Antibody variants against a Bacteroidota nucleotidyltransferase

The target is a nucleotidyltransferase from Bacteroidota: MSYIDSHIDSINALCIKYNVNSLHVFGSAVTDRFNEDSDIDFLVVFESPVKYDYFNNYFDFKYALEDLLKRNIDLVEMKSIRNKYFLNEVNATKRKIYGN

The starting antibody Fv, numbered sequentially along its heavy (H:) and light (L:) chains, with target residues left unprefixed, is: VH: EVQLVQSGAEVKKPGASVKVSCKASGYTFTNRFIHWVRQAPGQGLEWIGGIGTNIGETFYRRKFQGRVTMTADTSTSTVYMELSSLRSEDTAVYYCAREGKPSGLAFAYWGQGTLVTVSS VL: DVQVTQSPSSLSASVGDRVTITCRSSQSVELFPGRNMLSWYLHKPGKAPQLLIYEASKRASGVPDRFSGSGSGTDFTLTISSLQPEDFATYYCQQTYRAPLTFGQGTKVEIK

Modelled complex:
Amino acid sequence: MSYIDSHIDSINALCIKYNVNSLHVFGSAVTDRFNEDSDIDFLVVFESPVKYDYFNNYFDFKYALEDLLKRNIDLVEMKSIRNKYFLNEVNATKRKIYGN
Amino acid sequence: EVQLVQSGAEVKKPGASVKVSCKASGYTFTNRFIHWVRQAPGQGLEWIGGIGTNIGETFYRRKFQGRVTMTADTSTSTVYMELSSLRSEDTAVYYCAREGKPSGLAFAYWGQGTLVTVSS
Amino acid sequence: DVQVTQSPSSLSASVGDRVTITCRSSQSVELFPGRNMLSWYLHKPGKAPQLLIYEASKRASGVPDRFSGSGSGTDFTLTISSLQPEDFATYYCQQTYRAPLTFGQGTKVEIK
Repeated sequence: MSYIDSHIDSINALCIKYNVNSLHVFGSAVTDRFNEDSDIDFLVVFESPVKYDYFNNYFDFKYALEDLLKRNIDLVEMKSIRNKYFLNEVNATKRKIYGN
Repeated sequence: EVQLVQSGAEVKKPGASVKVSCKASGYTFTNRFIHWVRQAPGQGLEWIGGIGTNIGETFYRRKFQGRVTMTADTSTSTVYMELSSLRSEDTAVYYCAREGKPSGLAFAYWGQGTLVTVSS
Repeated sequence: DVQVTQSPSSLSASVGDRVTITCRSSQSVELFPGRNMLSWYLHKPGKAPQLLIYEASKRASGVPDRFSGSGSGTDFTLTISSLQPEDFATYYCQQTYRAPLTFGQGTKVEIK
């Protein structure tokens, strides 16, 4: 978390740029196991794709986070979670980074 | 391990439709995009479009717009590509593919291919 | 749309040869400084394409180190340092900068 927190202003700027409604971090990034080789898991909700190209926006945001944080990013959309055990784990560990 | 398994070969007449399936395993299905790429005999690879299996958002190459529909069934971890108003030039091997974790939009994982033959 | 064009369309080579294939995009595919969104694939008849190189120079998992990629902006090169019997195939570049994700027309590498 301290690594994420040190980039919070930059992450928030990317969220504004790439039409993000809310962003949470979860998984290893919120644990003591986080290290230089750890991927970062984000839970994202995008604004409605009426005014932007969803496909290019998704990957541009993912790549921008990778460039900023120097790590592989796993970008999970909230609506995609169907496994209740995974959802419970996400909800138990998630921390809000941006939005409501 | 990531696997993409496609439905079998199809033979169709001009004007018909074809629906090819791509069943995914070995990863969180709704956390990725599935893309479709085809190769006509003697031709190169051609990207058709993709679907975000998370919310069903699609993006189709312009030449296929209006003839292609991609859908996802999260209960079976399966993506479908339906191509309508078939013509002889639609004869091709159709592949589903998925981006790689470090490779981004570069396709690290491919289905085995589905031959679709359109003959009059 | 971003177009990519390969050269040559085909070439003949012997086992052990150094092979160079080029790819040119119609606009820059550099998304961020040092991050060029171009990939290379190997494709053999009857098989699915195989990813070799992504982001211009990064080797995909399991790909032998005789395959290397270079270039930036609009001009890219795939190099096979010592051609092996299993390398006779058709090679494709693909820009991954922006959908539609376009492929080059292919380069067929044939045995001499």

All structures and effects on binding described here are predicted by computer, and none has been measured in a laboratory.

What does L:R35I do to the starting design, our first template?

It is expected to hurt badly. In CDR-L1, L:R35 forms a salt bridge with E66, rests against Y63 and hydrogen bonds to its backbone. With isoleucine, the antibody cannot be placed reliably on the target, plausibly because a short, uncharged side chain cannot pair with E66. The template keeps arginine.

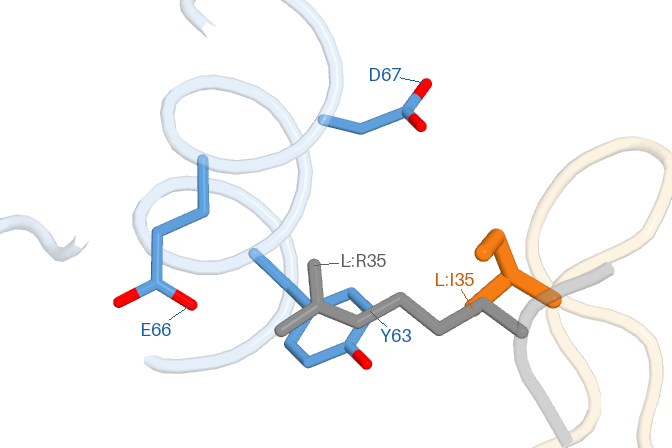
L:R35I near Y63, E66 and D67, with the old side chain gray, the new one orange and target residues blue. These views use one predicted model apiece and draw its polar contacts as dashes; a bond that most other predictions lack is treated as absent in the text.

How does H:R32S/H:I55Q fare?

Predicted binding hardly moves, and the template stays. Serine in CDR-H1 gives up the salt bridge from H:R32 to D74. Glutamine in CDR-H2 keeps the isoleucine's contacts with Y54 and K79 but loses E77. Neither lost interaction appears essential.

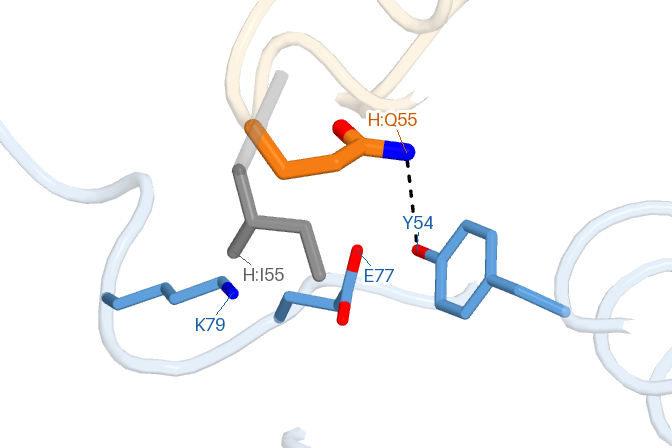
H:I55Q beside Y54, E77 and K79.

What happens with H:G104A/L:R35I/L:R98E?

The set is expected to hurt severely and is dropped. In the template, H:G104 grazes Y63, L:R35 pairs with E66, and L:R98 lies against N56 while pairing with D60. The variant has no dependable bound structure. Glutamate could repel D60, but L:R35I is very damaging alone, so the other edits cannot be judged.

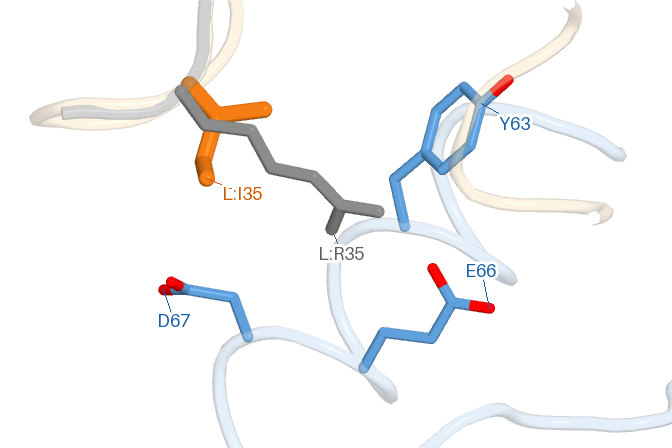
L:R35I with Y63, E66 and D67, the variant overlaid on the earlier design's pose.

Does H:K101S change anything?

It is expected to make little difference and is not kept. This CDR-H3 position trades a salt bridge with D39 for a hydrogen bond to N72, while L:L101 loses touch with F55. Either the charge pair matters little or the new bond makes up for it.

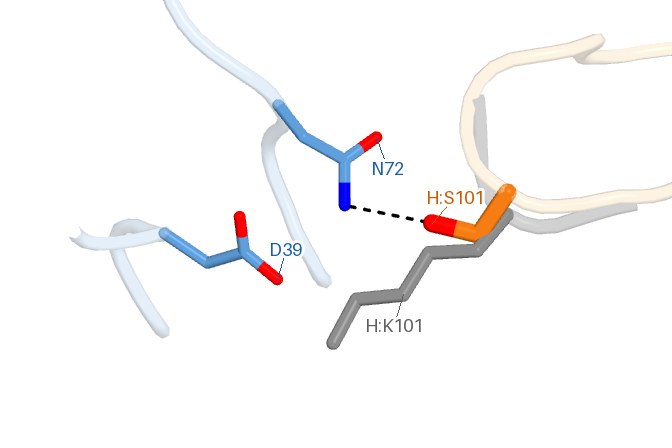
H:K101S with D39 and N72.

What comes of H:T30Y/H:F33L in CDR-H1?

The prediction is about even, leaving the template in place. Tyrosine exchanges the threonine's hydrogen bonds and packing with S80 for contact with F86. H:F33 meets the aromatic cluster of Y54, F55, Y58 and F59, whereas leucine reaches only F59. Nearby, H:N31 leaves V76, and H:N54 loses its E77 hydrogen bond and S80 contact. A new salt bridge from H:E57 to K79 and contact between H:F59 and Y54 may help offset these losses.

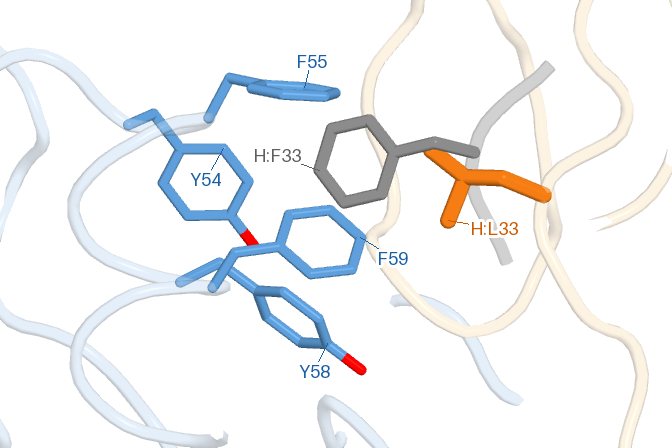
H:F33L among Y54, F55, Y58 and F59.

And H:R32H/L:A99E?

This pair is expected to hurt greatly and is set aside. In the template, H:R32 pairs with D74, while L:A99 in CDR-L3 sits against F55 and bonds to N56 through its backbone. The variant's placement is too uncertain to give contacts. Since H:R32 was replaceable in an earlier trial, suspicion falls on the larger, charged glutamate beside F55, though that edit is not tested alone.

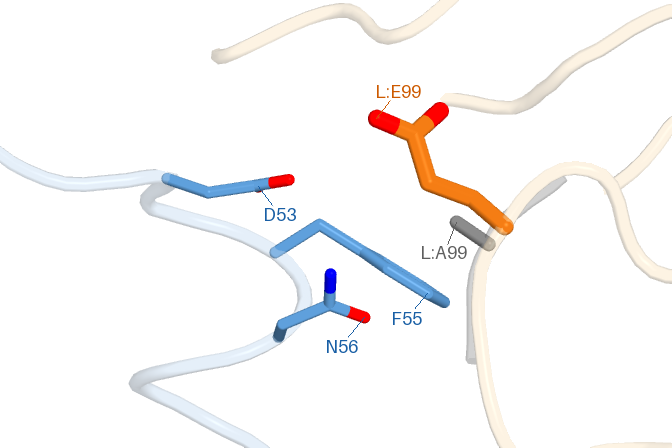
L:A99E near D53, F55 and N56.

What is the effect of H:T30S?

It is expected to be roughly neutral, so threonine stays. Serine retains a hydroxyl, still touches S80 and still bonds to the S80 backbone. The hydrogen bond from the binder's own backbone disappears, apparently at little cost.

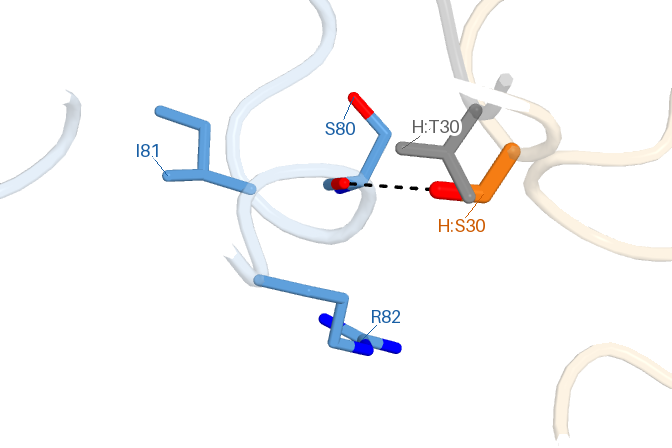
H:T30S beside S80, I81 and R82.

Where does H:N54G/L:V29L lead?

The pair is expected to help and becomes the template. H:N54 in CDR-H2 hydrogen bonds to E77 and lies against E77 and S80, while glycine only brushes K79 and S80. Neither L:V29 nor L:L29 has lasting contact with the target. Elsewhere, H:L105 loses its packing with Y63, and L:L101 with F55. The contacts do not explain the gain, though a change in loop shape might.

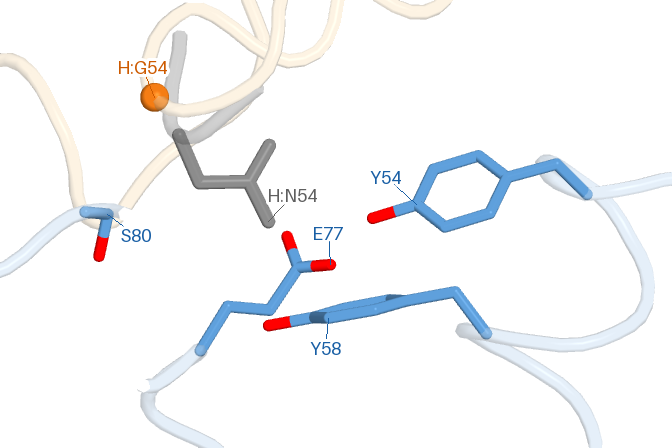
H:N54G with Y54, Y58, E77 and S80.

How does H:P102G/H:L105V in CDR-H3 compare?

These edits are expected to help, and both are carried forward. Glycine loses the proline's faint contact with N72. Valine, like leucine, meets F55 and F59 and bonds to Y63 through its backbone. L:L101 regains F55, while a salt bridge that H:K101 now has with D74 is lost, as is the bond from L:R35 to the Y63 backbone. Replacing rigid proline may let the loop settle differently, but the contacts show no clear cause.

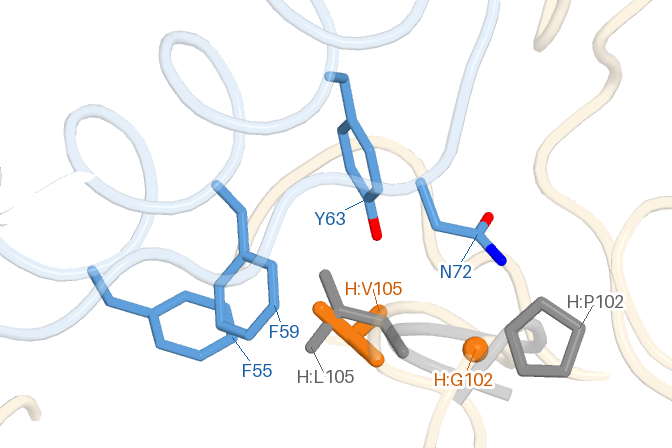
H:L105V and H:P102G with F55, F59, Y63 and N72.

What about H:G52H?

This edit is expected to help and joins the template. Glycine at this CDR-H2 position has no persistent contact with the target, whereas histidine lies against Y54 and E77. Its flat, polar ring probably fills vacant space, and suits a site with both an aromatic and an acidic neighbour.

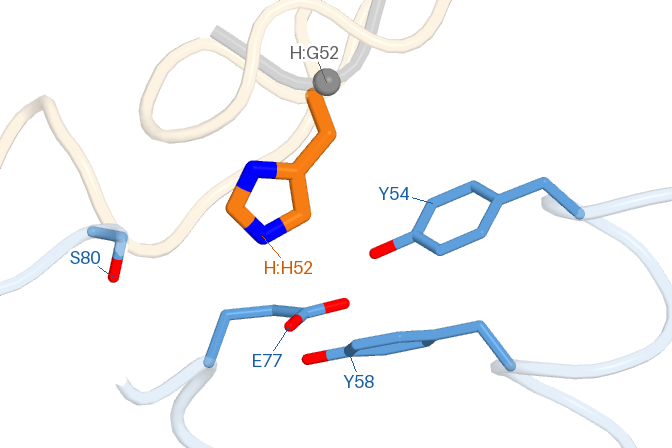
H:G52H with Y54, Y58, E77 and S80.

What follows from H:T53V/H:S103T/L:F32L?

No real change in binding is expected, and the template stands. Neither heavy-chain position engages the target steadily, before or after. In CDR-L1, leucine keeps the phenylalanine's contacts with Y63 and D67 but not A64. H:N31 also gains hydrogen bonds to the backbone of L75 and E77. In this combination, a nonpolar side chain without a ring seems sufficient beside Y63.

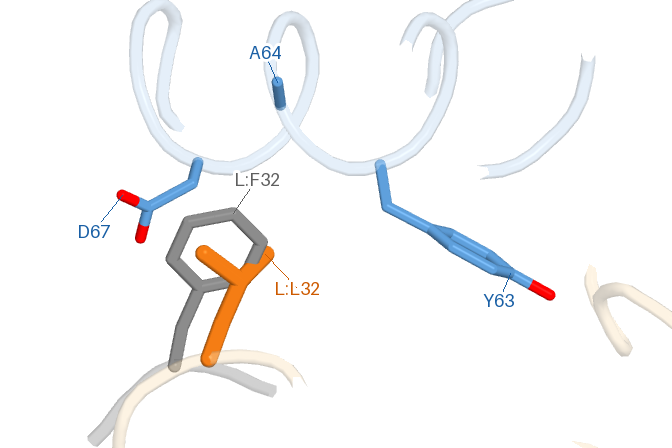
L:F32L beside Y63, A64 and D67.

Does H:T58A matter?

It is predicted to leave binding much as it is, and is not adopted. Neither threonine nor alanine at this CDR-H2 position holds a contact with the target, which fits the result.

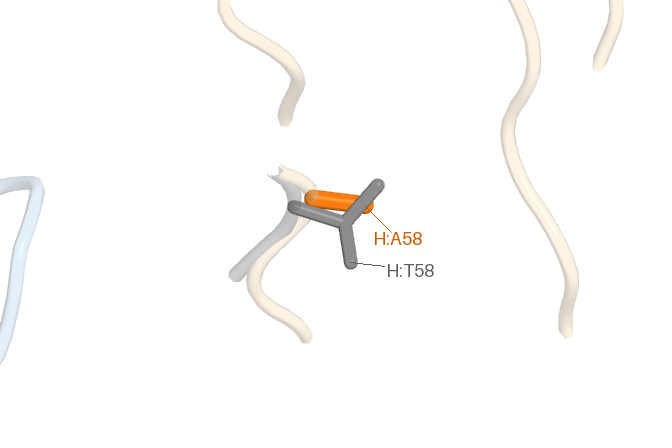
H:T58A, with no target residue near enough to draw.

How does H:N31M/H:R32Q/H:F59Y turn out?

Together the edits are expected to help, giving a new template. Where H:N31 only skims V76 and S80, methionine nestles against both and extends to I81 and F86. Glutamine drops the arginine's by now marginal contact with D74. H:Y59 keeps F55 and adds D53. Framework residue H:W47 also meets F55 as H:V105 and L:L101 leave it, and H:I55 loses S80. Wider nonpolar contact is a plausible reason, but no single edit can take the credit.

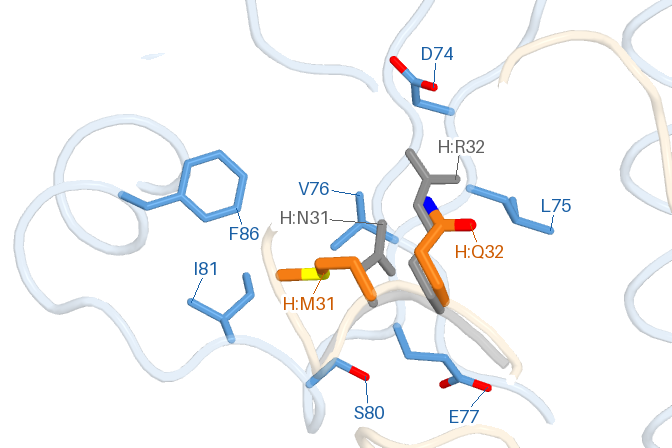
H:N31M and H:R32Q near D74, V76, S80, I81 and F86.

What does H:M31D/H:V105L do?

The expected effect is close to nil, so the template is unchanged. Aspartate gives up the methionine's packing and merely grazes Y58, V76 and S80. The longer leucine regains F55 while keeping F59 and the backbone bond to Y63. H:I55 recovers S80, H:E99 forms a salt bridge with K62, and H:T30 loses R82. Gains may balance losses, or methionine may matter less than its contacts suggest.

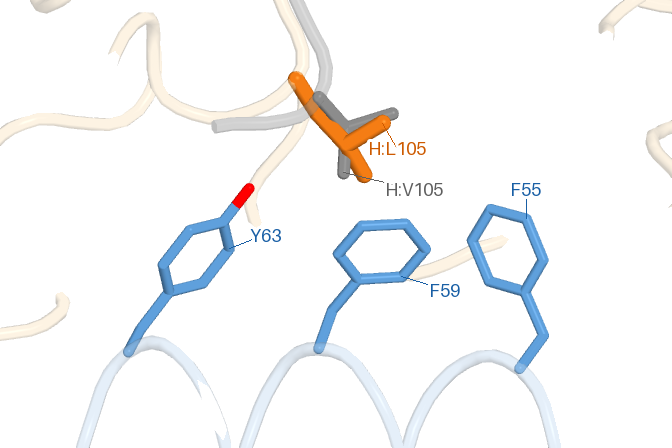
H:V105L with F55, F59 and Y63.

And what of H:H52N/H:A108D?

It is expected to hurt a great deal and is not kept. Asparagine replaces the histidine's packing against Y54 and E77 with hydrogen bonds to both. H:A108 in CDR-H3 has no stable target contact, nor does the aspartate. H:V105 gains packing with Y63, but H:T30 loses its backbone bond to S80 and H:W47 leaves F55. Hydrogen bonds may be a poor substitute for the ring, or the new charge may disturb CDR-H3; the trial cannot separate the two.

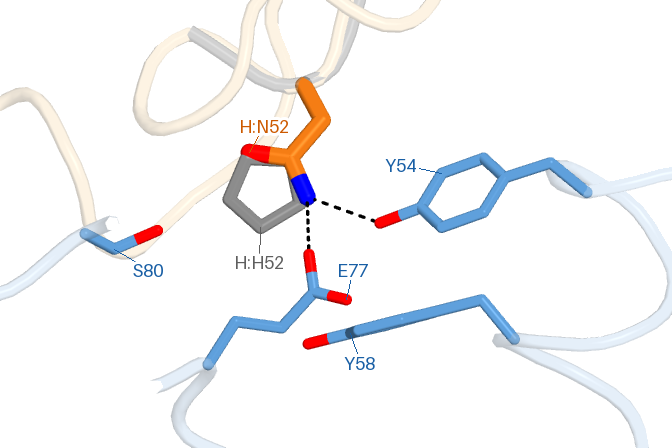
H:H52N with Y54, Y58, E77 and S80.

Which design ranks highest overall?

It carries H:N31M/H:R32Q/H:G52H/H:N54G/H:F59Y/H:P102G/H:L105V/L:V29L, has a confidently modelled interface and is predicted to bind far better than the start: VH: EVQLVQSGAEVKKPGASVKVSCKASGYTFTMQFIHWVRQAPGQGLEWIGGIHTGIGETYYRRKFQGRVTMTADTSTSTVYMELSSLRSEDTAVYYCAREGKGSGVAFAYWGQGTLVTVSS VL: DVQVTQSPSSLSASVGDRVTITCRSSQSLELFPGRNMLSWYLHKPGKAPQLLIYEASKRASGVPDRFSGSGSGTDFTLTISSLQPEDFATYYCQQTYRAPLTFGQGTKVEIK

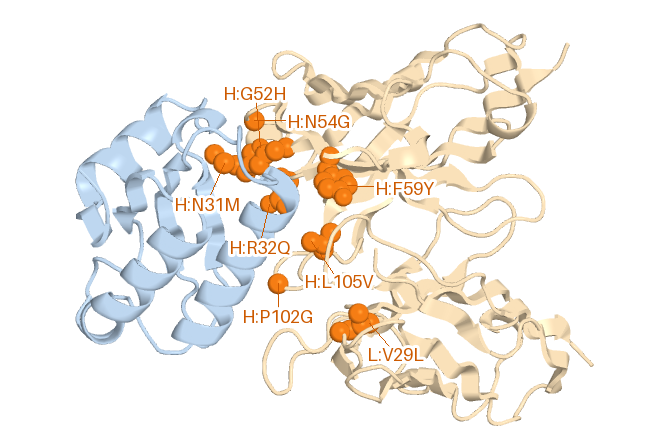
The whole final complex, with the target pale blue, the binder pale orange and side chains that differ from the start as orange spheres.

What does this target want from a binder?

The predictions favor aromatic and nonpolar side chains over its helical patch of Y54, F55, Y58, F59 and Y63. H:F33, H:H35, H:W47, H:I55, H:Y59 and small L:A99 gather around Y54 and F55. Valine or leucine at H:105 meets F59, and L:L31, L:F32 and L:M37 cover Y63. Arginines at L:35 and L:98 complement the acidic E66 and D60.

The clearest preferences, each supported by a single edit, are for arginine at L:35 and histidine at H:52. Methionine at H:31 and glycines at H:54 and H:102 are favored only as parts of combinations. Threonine and serine both serve at H:30, and the positive charges at H:32 and H:101 seem dispensable. The predictions argue against isoleucine at L:35 and, less certainly because they come with other edits, against glutamate at L:98 or L:99, asparagine at H:52 and aspartate at H:108.